An arginine flanked by a methionine and a valine marks one end of the binding site on this target, a t-SNARE coiled-coil homology domain-containing protein from Thalassospira. From there, a stripe of nonpolar side chains runs back along the helix toward the N-terminus. The binder is an 87-residue minibinder with two helices.

Target sequence: MVDDVSYQLGEIKGLLHGISNNVTELSGKVDGMDSRLRNVEKRAAINGAISGGVISATIAGVIAGFKASTGGV

Starting binder: SEVRVLKGEVKVIRGELEPLMSRLLYLYERNVELAKIGTPDSMAEIRYNQREIDSLTAQINYLAGRLEVFRKKLDVIEKEIDALENN

Folding the sequences together gives this model.
Amino acid sequence: MVDDVSYQLGEIKGLLHGISNNVTELSGKVDGMDSRLRNVEKRAAINGAISGGVISATIAGVIAGFKASTGGV
Amino acid sequence: SEVRVLKGEVKVIRGELEPLMSRLLYLYERNVELAKIGTPDSMAEIRYNQREIDSLTAQINYLAGRLEVFRKKLDVIEKEIDALENN
């Protein structure tokens, strides 16, 4: 009994550690994407390019899909 | 401003996960102590705690699944940003 519960505690610690790392990694990815997108927008504005419509529509579609799949009632 | 929305959603999911994960860990640690005691009352408390463990596990799995969906969609956006950076 004690050995089984202690084993389960060890497994849960590993699982929770993995989830915590996933959240941290995802948060860092989003922050990095913010900087990269800003730089792309600056480059497009300087060159006079109007190519952002496709990327903006894709990002909006992903956000809308995320809200529908996770935030839906 | 679109990336700011994405930042906010990750922050919300983290804020929901952290207390659930902390409670789950506490209940498992508590059950180890109860198993050391080994009385009928302590074993009954372990069974009671298991119901909450099951509920927390289901909630955590749900939120982890949301994160995985979000990660896959962000991977698509990242590739498109890569393409724009190379043009």

All structures and outcomes here are computed rather than measured, with each swap judged by its predicted interface. Every mutant is made from, and compared with, the best design so far, called the parent.

Does R71E reduce the binder's affinity for the target? Yes, predicted affinity decreases. In the parent, Arg71 on the second helix forms a salt bridge with target Glu25 and rests against Leu26. Glutamate would put like charges together, a plausible cause of the loss, and the target's nearby Lys29 apparently does not compensate. The mutant cannot be placed reliably, so its contacts are unknown. Arg71 stays.

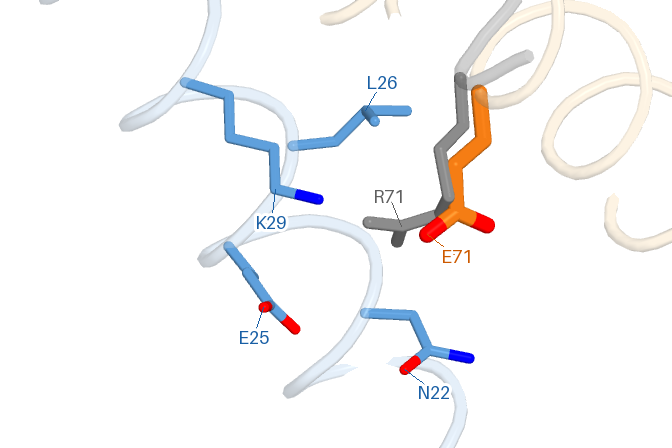
R71E is shown with target Asn22, Glu25, Leu26 and Lys29, with the old side chain gray, the new one orange and the target's residues blue. Here and below, any dashes link polar atoms that lie close in one sampled model; the text goes by what most predictions agree on, which may be fewer bonds.

Would L25F likely compromise the binder's hold on the target? Yes, the hold is predicted to loosen. Leu25, on the first helix, lies against target Lys13. A rigid aromatic ring may be too bulky here, though the mutant has no dependable pose against which to check that idea. The parent keeps leucine.

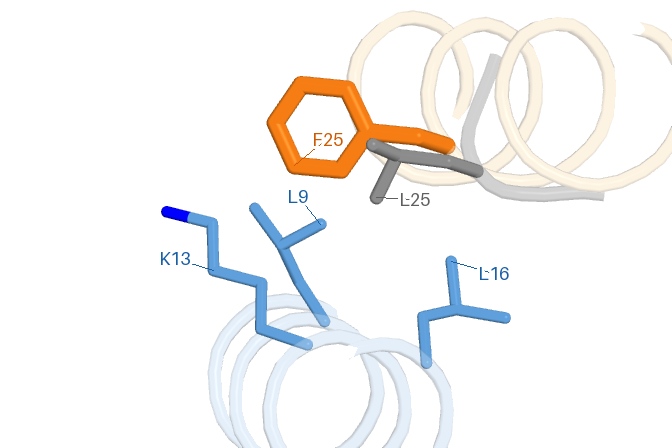
L25F is shown with target Leu9, Lys13 and Leu16.

Should L24I be considered a gain-of-binding swap? Yes, the predicted gain is large. Binder Leu24 touches target Ile12, whereas isoleucine reaches both Ile12 and Leu16. Moving the branch closer to the backbone seems to fit the nonpolar stripe better. Distant contacts also shift, with binder Val3 meeting target Met33, so the benefit may not be wholly local. This mutant becomes the parent.

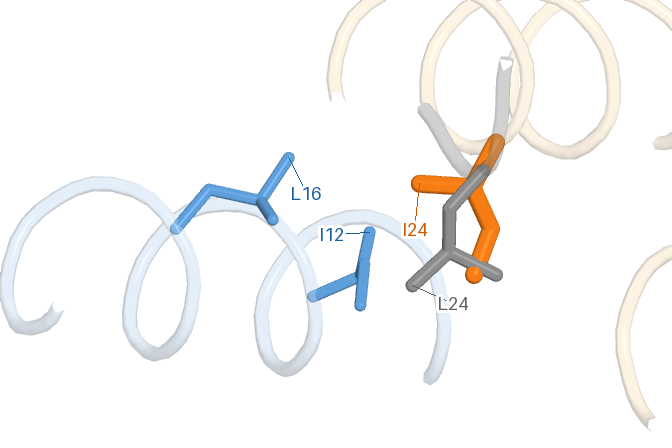
L24I is shown with target Ile12 and Leu16.

Would you expect I81Q to help the binder engage the target? No, it is predicted to hinder engagement severely. Ile81, late in the second helix, sits against target Met33 and Arg36. The mutant adopts a different pose, in which glutamine hydrogen-bonds to target Arg43 and the backbone of Val40. These polar bonds apparently cannot replace the original nonpolar fit, and the swap is dropped.

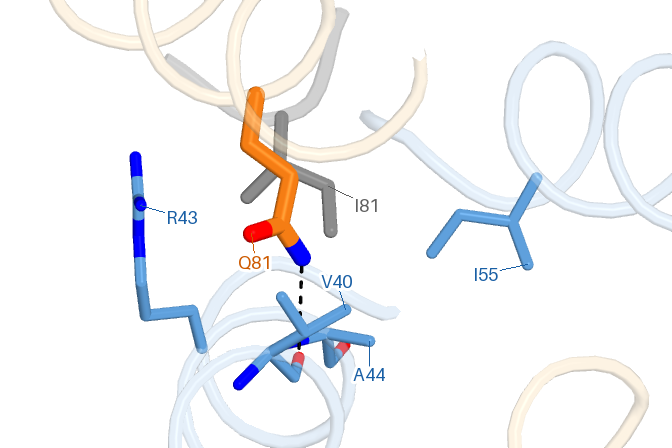
I81Q is shown with target Val40, Arg43, Ala44 and Ile55, with the old binder laid onto the new pose.

Does Y28A reduce affinity for the target? No, modelled affinity increases. Tyr28 on the first helix spreads across target Gln8, Leu9 and Ile12, while alanine touches only Leu9. Nearby, binder Asn31 gains contact with target Val5, although binder Lys36 slips off Val2. Removing the ring may let the helices settle together more comfortably. Y28A joins L24I in the parent.

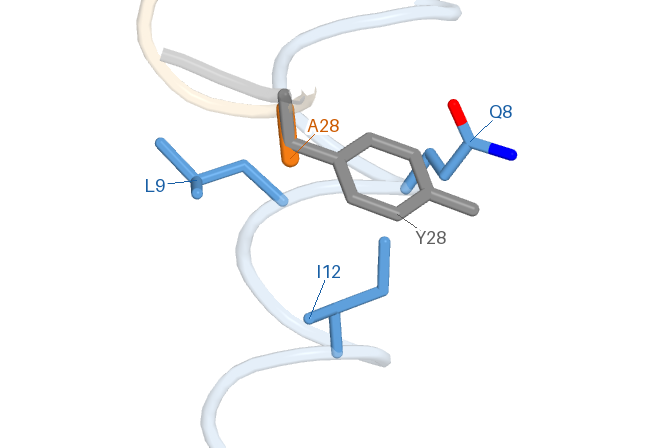
Y28A is shown with target Gln8, Leu9 and Ile12.

Would N61E likely compromise the binder's hold? Probably not, as the computed hold stays about the same. Asn61 on the second helix only grazes target Leu15, and glutamate finds no consistent partner. The added charge seems to have little to act on, so the parent stands.

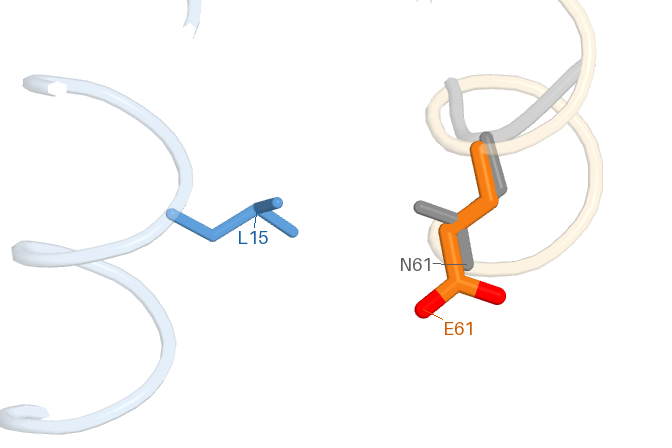
N61E is shown with target Leu15.

Should E85D count as a gain-of-binding swap? No, its predicted effect is neutral. Near the binder's C-terminus, Glu85 pairs with target Arg36, touches Val40 and makes a backbone hydrogen bond to Arg43. The shorter aspartate gives up Val40 but forms salt bridges with both arginines. Either acid appears to suit this basic patch, and Glu85 is retained.

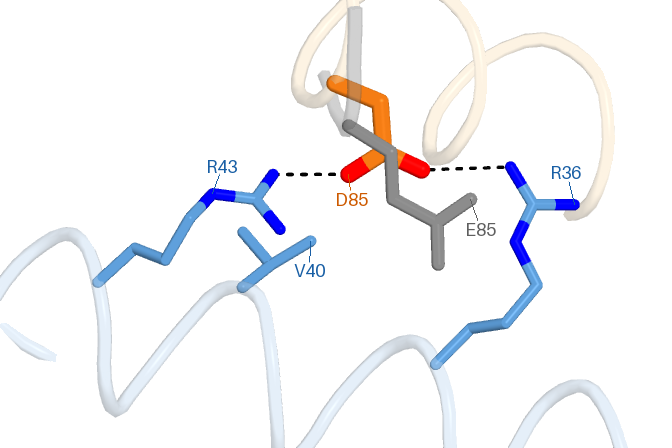
E85D is shown with target Arg36, Val40 and Arg43.

Would you expect R14W to help the binder engage? No, modelled engagement seems unaffected. Arg14 on the first helix leans on target Val23 and hydrogen-bonds to Ser27. Tryptophan keeps the Val23 contact without the bond, suggesting that the bond matters little or that the ring offsets its loss. The parent is unchanged.

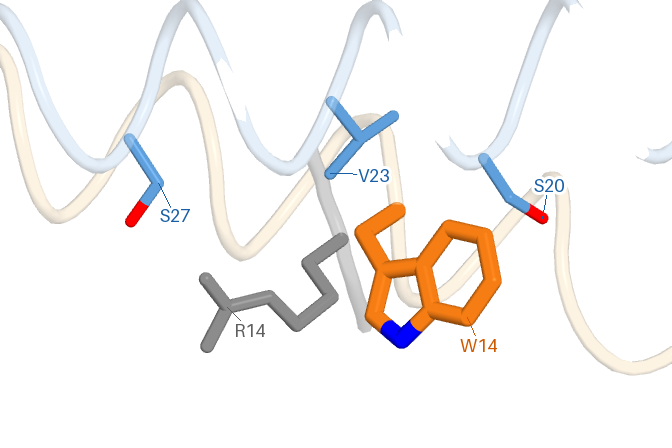
R14W is shown with target Ser20, Val23 and Ser27.

Does E29A reduce the binder's affinity? No, predicted affinity is steady. Glu29 on the first helix rests on target Leu9, which alanine hardly reaches. Binder Ala28 and Val32 also cover that leucine, perhaps making the glutamate's contribution dispensable. The swap is not carried forward.

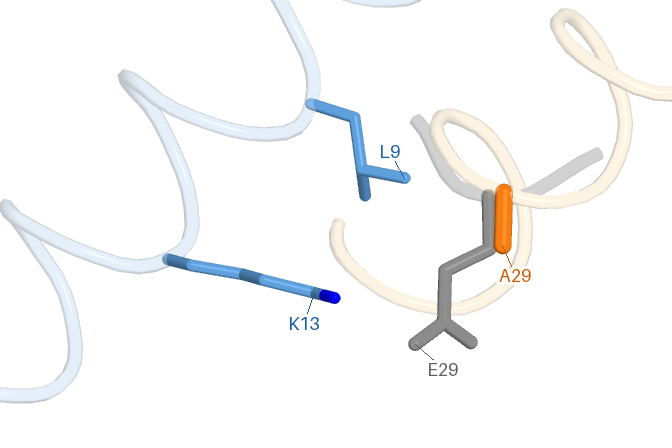
E29A is shown with target Leu9 and Lys13.

Would F70I likely compromise the hold on the target? That is unlikely, as the hold is predicted to tighten. Phe70 on the second helix contacts target Leu26, Val30 and Phe66, and isoleucine keeps only Leu26. On the first helix, Val3 and Val10 pick up target Met33 and Leu26 respectively, while Glu2 and Leu6 lose contacts. A smaller side chain may let both helices seat better, though the contacts alone do not establish why. F70I enters the parent.

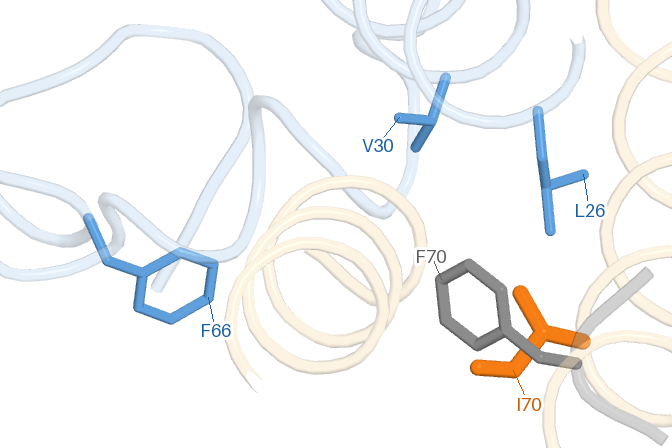
F70I is shown with target Leu26, Val30 and Phe66.

Should M43V be considered a gain-of-binding swap? No, computed binding is about the same. Met43, early in the second helix, touches target Met1. Valine largely withdraws from it, and binder Ile46 makes contact instead, which may balance the change. Met43 stays.

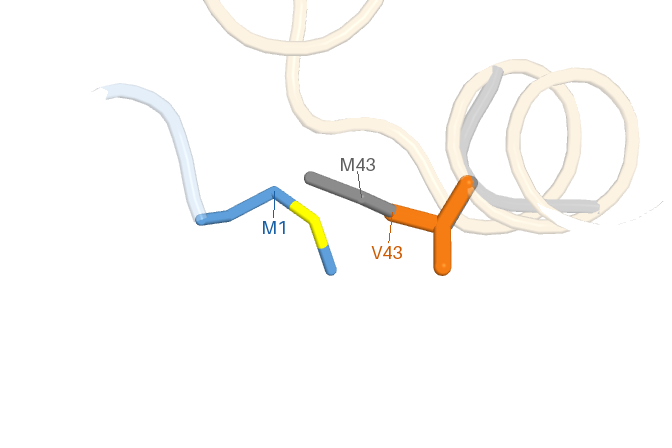
M43V is shown with target Met1, with the old binder laid onto the new pose.

Would you expect I81V to improve engagement? No, predicted engagement hardly changes. In this parent, Ile81 meets target Met33, Arg36 and Leu37, and valine loses only Leu37. Set beside the glutamine mutant, this suggests that nonpolar character matters more here than full reach. The parent keeps isoleucine.

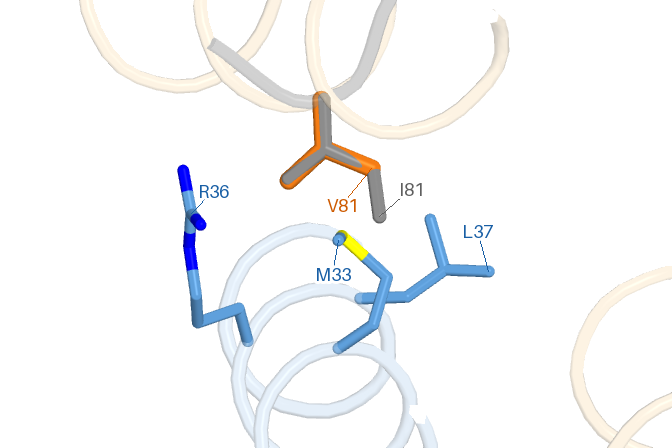
I81V is shown with target Met33, Arg36 and Leu37.

Does R14T lower affinity for the target? No, modelled affinity holds level. Threonine touches target Val23 just as binder Arg14 does, although binder Leu17 and Ile70 lose their contacts. Arginine, tryptophan and threonine all fare alike, so this position appears tolerant of size and charge. Arg14 remains.

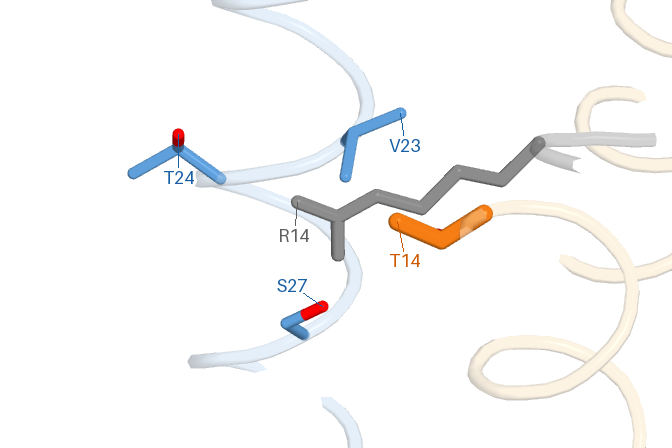
R14T is shown with target Val23, Thr24 and Ser27.

Would L17F likely weaken the binder's hold? Probably not, since the predicted hold is much the same. Leu17 on the first helix touches target Ile19, and phenylalanine extends to Leu16 and Ser20 as well. Among other shifts, binder Met21 loses target Ile19, and binder Val10 and Ile70 lose Leu26. The ring seems to redistribute packing without improving it, and the parent stands.

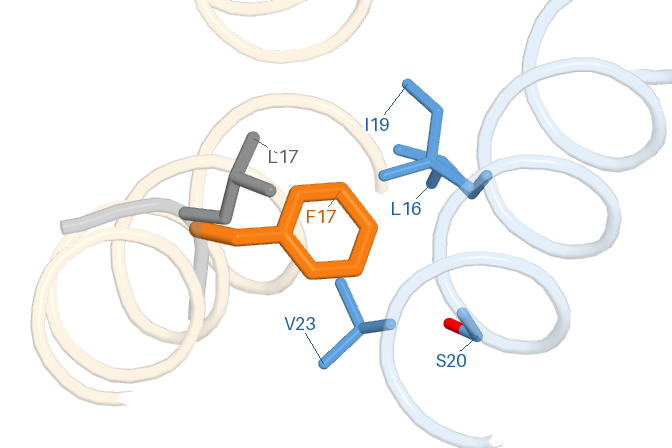
L17F is shown with target Leu16, Ile19, Ser20 and Val23.

Should A64V count as a gain-of-binding swap? No, it is predicted to be neutral. Ala64 on the second helix scarcely reaches target Ile19. Valine closes the gap, but binder Leu17 loses that same isoleucine and binder Ile70 leaves target Leu26. The changes may cancel, and alanine is kept.

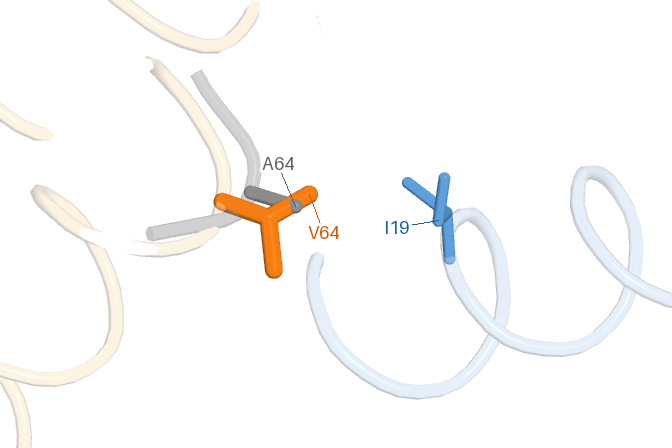
A64V is shown with target Ile19.

Would you expect K36R to help the binder engage the target? No, computed engagement seems unaffected. At the end of the first helix, lysine and arginine each merely brush target Val2. The swap preserves the charge and adds no partner, which fits the lack of effect. Lys36 stays.

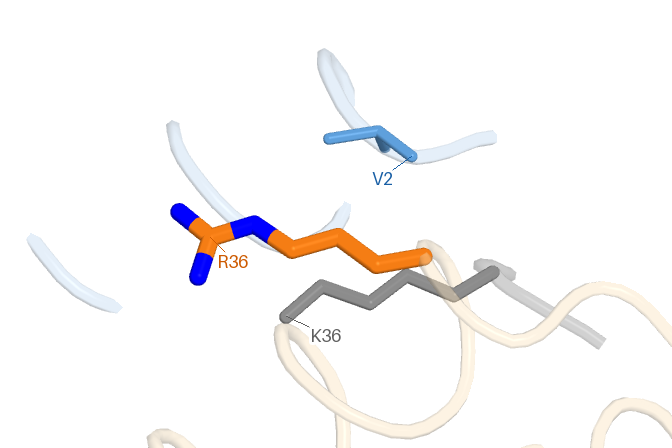
K36R is shown with target Val2.

The best design overall carries L24I, Y28A and F70I. It is predicted to bind far better than the starting binder, and its interface is modelled with confidence.

Final binder: SEVRVLKGEVKVIRGELEPLMSRILYLAERNVELAKIGTPDSMAEIRYNQREIDSLTAQINYLAGRLEVIRKKLDVIEKEIDALENN

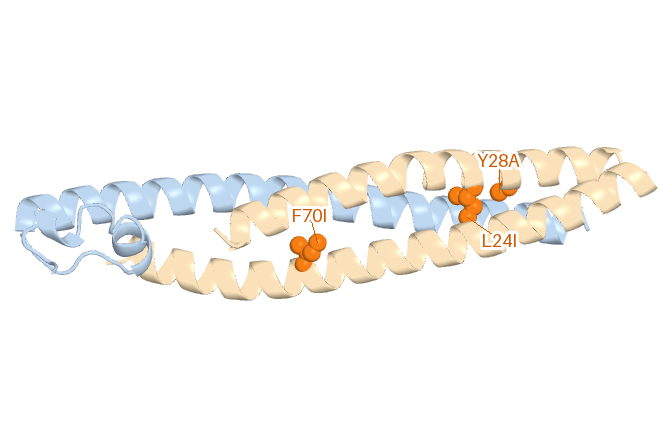
The whole final complex is shown with the target pale blue, the binder pale orange and the side chains that differ from the start as orange spheres.

The predictions favor a binder that lines the target's nonpolar stripe with compact aliphatic side chains. That means isoleucine at binder position 24 against target Ile12 and Leu16, alanine at 28 against Leu9, and isoleucine at 70 against Leu26. At binder position 81, either isoleucine or valine serves against target Met33 and Arg36.

Beside the stripe, the favored design matches charges. Binder Arg71 faces target Glu25, while binder Asp75, Glu78, Asp82 and Glu85 face target Lys29 and Arg36. Of these acids only Glu85 is varied, and aspartate does equally well. Binder positions 14, 17, 29, 36, 43, 61 and 64 accept the swaps tried with little predicted effect.

The predictions argue against an acid at binder position 71, a polar glutamine at 81, and the aromatic rings compared at 25, 28 and 70. Against this target, a side chain's fit appears to matter more than how many residues it touches.